Client: My target is a DUF2750 domain-containing protein from Bacillaceae, or possibly one domain of it: MNKIEIEKTMQMEPRKRYEYFIKKIVDFEEVWSLSNEKGWVTSKASDGSLMLHFWPTKEHAKLCAIKEWENSTPESIDLEDFVGNWLPGMLNDGVSISIFYNNIDSITLPINKIMEDIEEELENY

My starting design is a 63-residue minibinder: MEIKTVFVDIPGDLDLATRKEKVAEVRSILEKLLDPSENYRVYVDFFASDGFSIRGVLELPPR

This is the structural model for those sequences.
């Protein structure tokens, strides 16, 4: 992934970043998150539940390893594992999802919608 | 130092310029209401009718 593409995609509007995320994770068959010695990095959803964060590439995730997340590192998750285990488990456990945080904003939406969008994109392969 | 979380929900599928204006308004209001000695992270969530949300992050460090 070249540096110019990373910088341009980091500055895209949220809905376009979501579209990029879906296309990229299906194309590369992997999703990225951040982890540290305590586990996966989380935030708090408004109802007090956990929120997990995901990025389309290692480089995008790394750019968010700043401030309280500075000691975290990007870790990949196979798309098959993401769709088959992570998303269904998060839905079952009431865990919220954050897509493509860019140090300004992120995209959130119902997990069922993400699963549908991934399934639809997979039809192109 | 503990980071206190504040949530602000704003309806509408708003463009970037309008969202920036709303975040600036939220910042102004919260700076007057919140304890200046505390460290706050404010999630400003913009809810669209189609189920998408955009979560903006506003940092209010101690003053």
């Amino acid at each position: 992934m070249n540096k110019i593409e990373i910088e341009k995609t980091m500055q895209m509007e949220p809905r376009k970043r979501y579209e990029y995320f879906i296309k990229k994770i299906v194309d590369f068959e992997e999703v990225w998150s951040l982890s540290n010695e305590k586990g996966w990095v989380t935030s708090k959803a408004s109802d007090g539940s956990l929120m997990l964060h995901f990025w389309p590439t290692k480089e995008h995730a790394k750019l968010c390893a700043i401030k309280e997340w500075e000691n975290s590192t990007p870790e990949s998750i196979d798309l098959e594992d993401f769709v088959g285990n992570w998303l269904p488990g998060m839905l079952n456990d009431g865990v919220s999802i954050s897509i493509f945080y860019n140090n300004i904003d992120s995209i959130t939406l119902p997990i069922n919608k993400i699963m549908e969008d991934i399934e639809e994109e997979l039809e192109n392969y | 130092m503990e980071i206190k979380t504040v949530f602000v929900d704003i309806p509408g599928d708003l463009d970037l310029a309008t969202r920036k204006e709303k975040v600036a308004e939220v910042r102004s209001i919260l700076e007057k209401l919140l304890d200046p000695s505390e460290n706050y992270r404010v999630y400003v969530d913009f809810f669209a009718s189609d189920g998408f949300s955009i979560r903006g992050v506003l940092e209010l460090p101690p003053r």

Which site are we discussing?

Consultant: It covers the target's strand residues S43 to A45, M51 and D105 to T108, helical P14 and R15, and loop residues E13, S46, K67, E68, Y101, I104, L109 and P110. All structures and binding outcomes here are computed, not measured.

Client: If T18V and F47K were the only differences from the start, would binding remain the same?

Consultant: No, it is predicted to increase, making this mutant the current lead. The start cannot be placed reliably on the target, and neither V18 in the binder's helix nor K47 in its second strand holds a steady target contact, so the gain is unexplained.

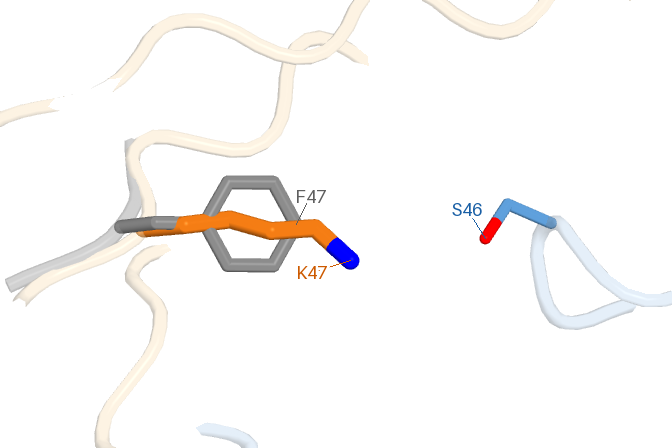
F47K near target S46, with the old side chain gray, the new one orange and target residues blue. Each close-up shows one of several predicted models, with close polar atoms joined by dashes; the text counts only contacts that most of the models share.

Client: What happens when the binder carries Y43S and R55E?

Consultant: Predicted binding deteriorates. In the binder's third strand, E55 keeps the backbone hydrogen bond to target S106 but loses arginine's packing against target M51 and hydrogen bond to the K44 backbone. Binder position 43 loses a faint contact, and binder R41 its salt bridge to target E68. Neither substitution can be blamed alone.

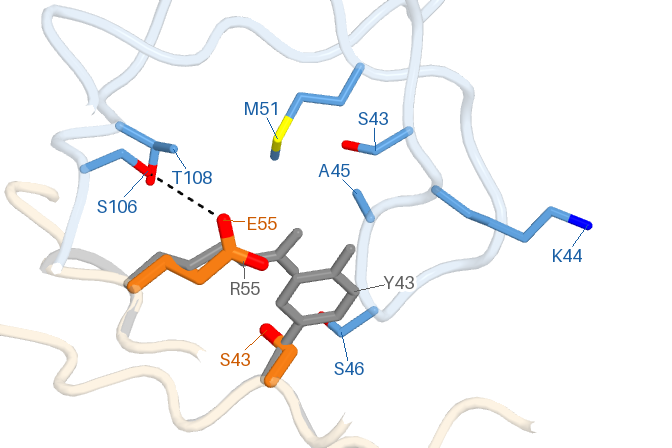
R55E and Y43S with target S43, K44, M51 and S106.

Client: How would you characterise L16H with D50W?

Consultant: Strongly unfavourable: modelled binding suffers, and no reliable pose remains. In the current lead, helical L16 grazes target E13, while loop residue D50 pairs with target R15. Replacing that acid with a bulky ring may contribute, though L16H could too.

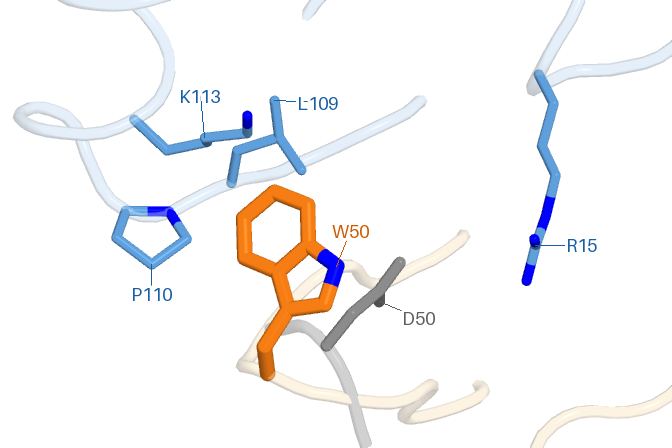
D50W with target R15, L109, P110 and K113.

Client: Rate F7N with F52G: helps, hurts, or neutral?

Consultant: Neutral in the prediction, so neither is kept. Binder position 7 retains target S46 but loses K44 and A45. Glycine at 52 gives up the ring's packing against target R15, Y18, I107, L109 and K113. Two salt bridges also go, but new contacts from binder L16 to target E13 and binder E59 to target K67 may compensate.

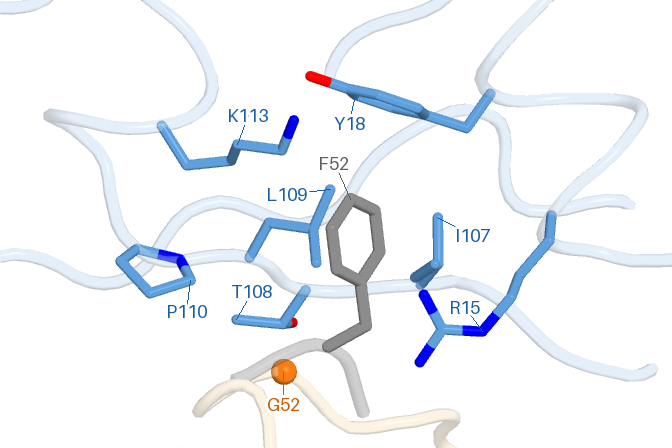
F52G with target R15, Y18, I107, L109 and K113.

Client: Can F52L be regarded as beneficial?

Consultant: No, it is predicted to be detrimental. Leucine in this third-strand position reaches only target R15 and L109. Yet glycine packs even less and is tolerated alongside F7N, so lost packing alone doesn't explain it.

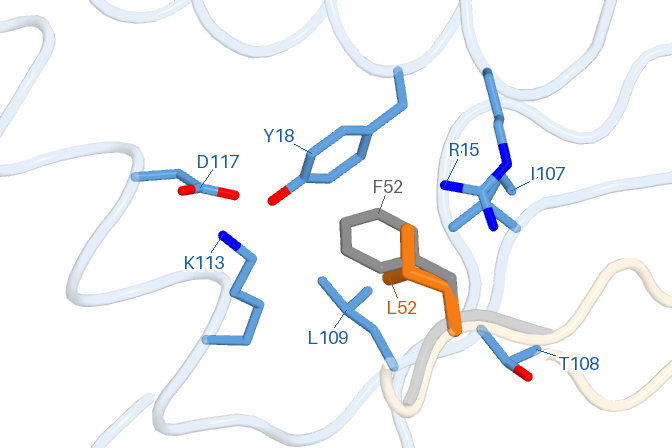
F52L with target R15, Y18, I107 and L109.

Client: What is your verdict on F52E: a help, a hindrance, or neither?

Consultant: A predicted help, and it becomes the current lead. Glutamate lies against target R15 and I107 and forms a salt bridge with R15, while binder D50 loses its own bridge to that arginine. Complementary charge seems to suit this spot better than broad hydrophobic coverage.

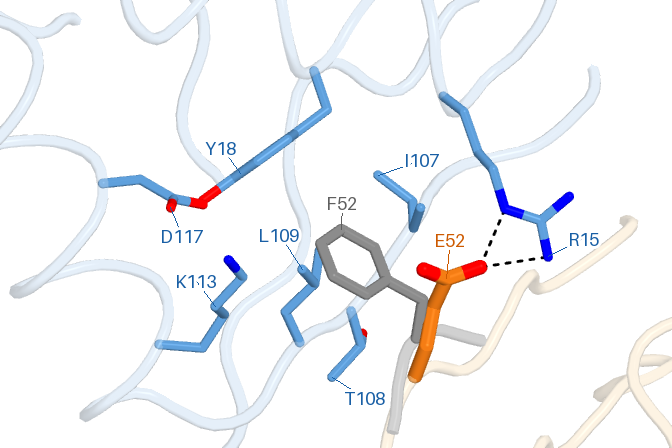
F52E with target R15, Y18, I107 and L109.

Client: With only D13E and G51T added, would binding stay the same?

Consultant: No, it is expected to decrease. The binder's lengthened loop acid still pairs with target R15, and T51 rests on target P110. However, binder E52 trades its packing against target R15 and I107 for L109, so the pair may be disturbing a useful neighbour.

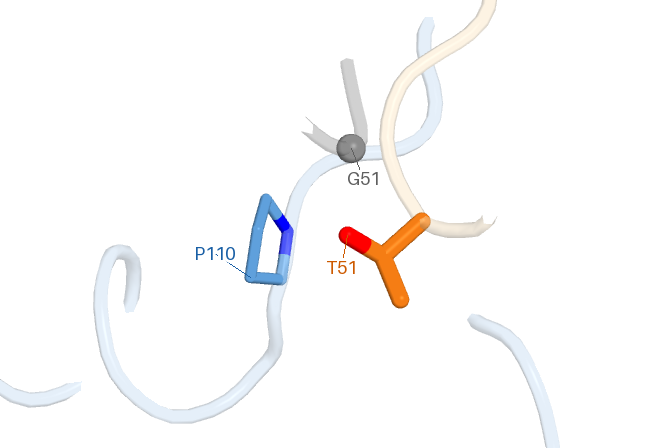
G51T with target P110.

Client: What happens with K47T and E59Q?

Consultant: Computed binding deteriorates. Threonine loses the lysine's hydrogen bond to target S46, perhaps for lack of reach. Glutamine still touches target K67 but, being uncharged, cannot keep the salt bridge. This mutant doesn't separate the two losses.

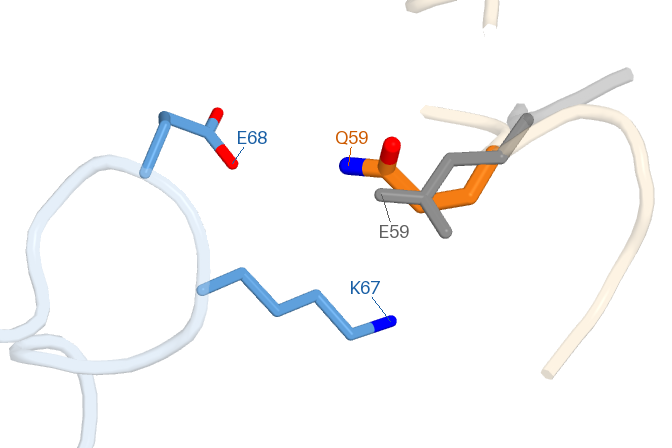
E59Q with target K67 and E68.

Client: Characterise the effect of D9E with R55E.

Consultant: Very unfavourable: predicted binding suffers badly. Binder E9 keeps the hydrogen bond to target S46, although binder K47 loses its own. E55 again gives up target K44 and M51. Two setbacks sharing R55E suggest that arginine's long, hydrogen-bond-donating side chain matters, though neither isolates it.

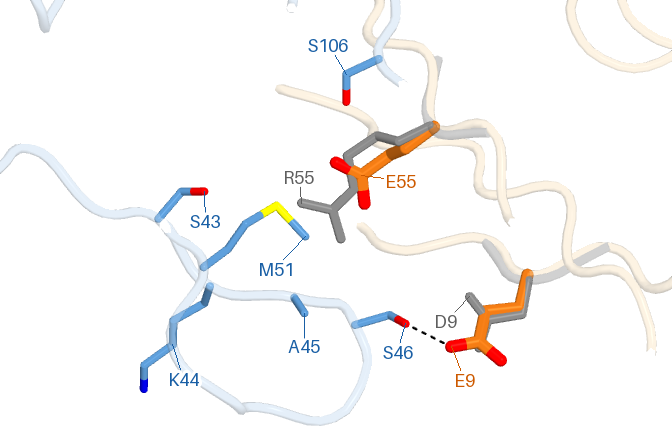
R55E and D9E with target K44, S46, M51 and S106.

Client: How do you rate F7Y with G56K?

Consultant: The pair helps modelled binding and joins the current lead. In the binder's first strand, tyrosine preserves the ring's contacts with target K44, A45 and S46. In the third, lysine lies against target I104, which glycine only brushed. That added hydrocarbon contact is a plausible cause, but the credit belongs to the pair.

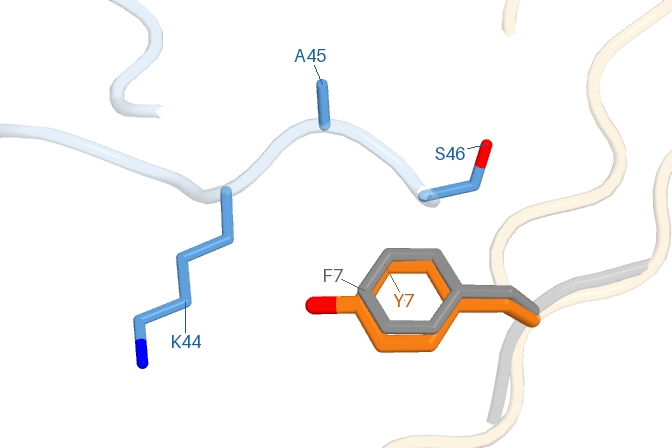
F7Y with target K44, A45 and S46.

Client: Is L16R beneficial for engaging the target?

Consultant: No, it is predicted to be inconsequential, so leucine stays. Arginine keeps the packing against target E13 and adds a salt bridge, whose attraction may merely repay the cost of stripping water from both charges.

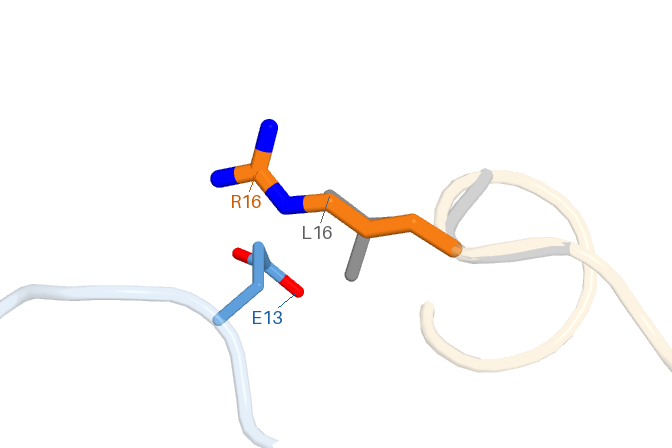
L16R with target E13.

Client: Your verdict on D45L with S53F?

Consultant: A large hindrance to predicted binding. Binder F53 keeps its backbone hydrogen bond to target T108 and adds packing there, while position 45 still only skims target S46. But binder D9 and K47 both lose their hydrogen bonds to S46, so disruption of that polar cluster may outweigh the added contact.

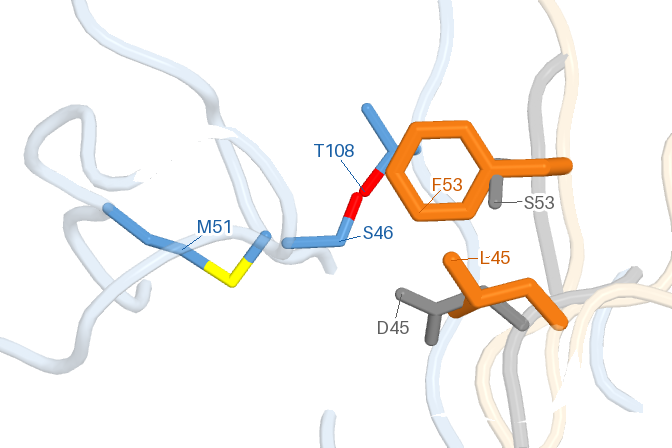
S53F and D45L with target S46, M51 and T108.

Client: If D9I and D50A were the only changes, would binding hold level?

Consultant: No, it is predicted to fall. Isoleucine touches target S46 but cannot hydrogen-bond through its side chain as aspartate does, and binder Y7 slips off target A45. Binder position 50 hardly meets target P110 either way, which tentatively points to D9I.

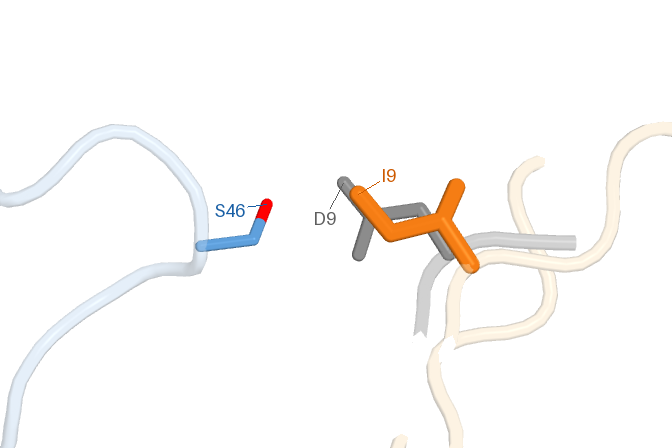
D9I with target S46.

Client: What happens when the binder carries T5E, P11Y and D50N?

Consultant: Predicted binding improves, and all three enter the current lead. First-strand positions 5 and 11 have no lasting target contact before or after, and position 50 still just grazes target P110. Binder E52 shifts from target I107 to L109, but a similar shift accompanies the decline with D13E and G51T, so the contacts don't explain this gain.

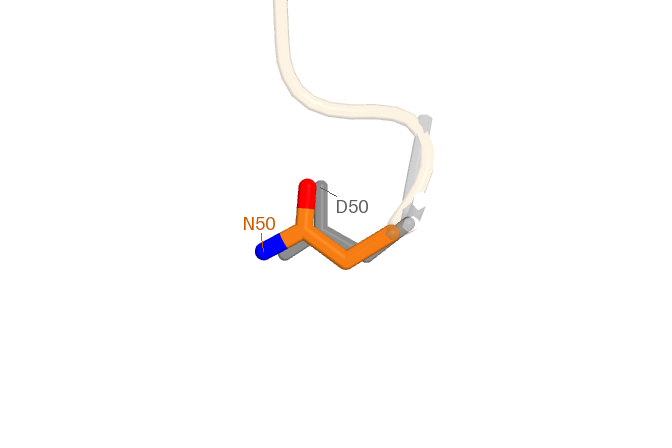
D50N, with no target residue near enough to be drawn.

Client: How would you characterise D45P?

Consultant: Highly unfavourable: computed binding suffers, and the binder can no longer be placed with confidence. Its D45 scarcely touches target S46, so the cause is probably structural. Proline lacks a backbone amide hydrogen and restricts backbone angles, which could distort the second strand.

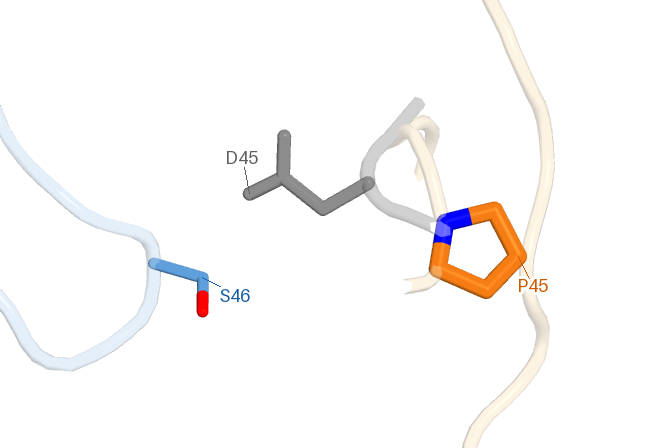
D45P laid onto the current lead's pose, with target S46.

Client: Does E59W help, hurt, or leave things neutral?

Consultant: It is neutral in the prediction, so glutamate stays. Tryptophan loses the salt bridge to target K67 and finds no steady replacement. That bridge looks dispensable, making K47T the likelier culprit in its earlier pairing with E59Q.

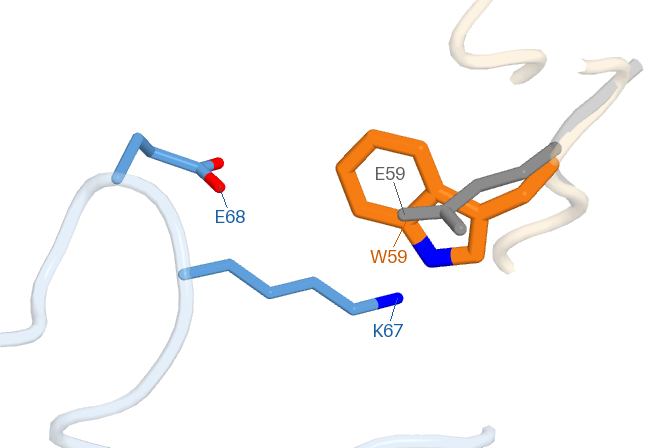
E59W with target K67 and E68.

Client: Can L16S, D45L and E52Q together be regarded as beneficial?

Consultant: No, they are predicted to be severely detrimental. Binder S16 swaps packing against target E13 for a hydrogen bond, L45 loses its faint contact, and Q52 keeps target L109 but loses the R15 salt bridge. Binder K47 also releases target S46, and binder I54 leaves target I107. The missing charge at 52 and the recurring D45L are both plausible causes.

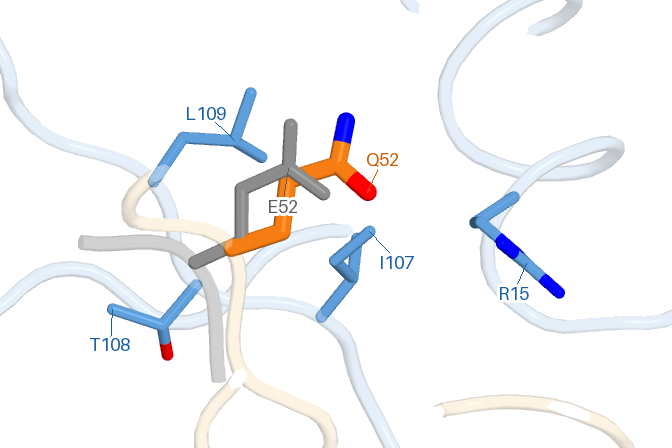
E52Q with target R15, I107, T108 and L109.

Client: Which design comes out best overall?

Consultant: The one carrying T5E, F7Y, P11Y, T18V, F47K, D50N, F52E and G56K, predicted to bind far better than the start, with a confidently modelled interface: MEIKEVYVDIYGDLDLAVRKEKVAEVRSILEKLLDPSENYRVYVDFKASNGESIRKVLELPPR

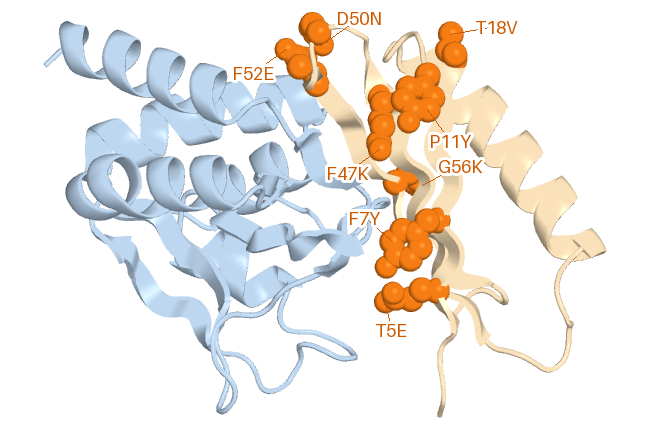
The final complex, with the target pale blue, the binder pale orange and side chains that differ from the start as orange spheres.

Client: What does this target want from a binder?

Consultant: The predictions favour a paired strand, with the backbones of binder S53, R55 and V57 hydrogen-bonded to target T108, S106 and I104. Along it, they favour glutamate at 52 facing target R15, the only gain traced to a single substitution, and probably arginine at 55 reaching target K44 and M51. Hydrocarbon surfaces complete the strand's fit: binder I54 against target P14 and I107, K56 against target I104, and V57 against target Y101.

Beside that strand, they favour an aromatic ring at binder position 7 over target K44 to S46, and hydrogen-bonding side chains at 9 and 47 for target S46. Salt bridges from binder positions 16 and 59 appear optional. They argue against proline at 45 and leucine at 52 and, less certainly because other substitutions come along, against leucine at 45, glutamate at 55 and removing the charge at 52.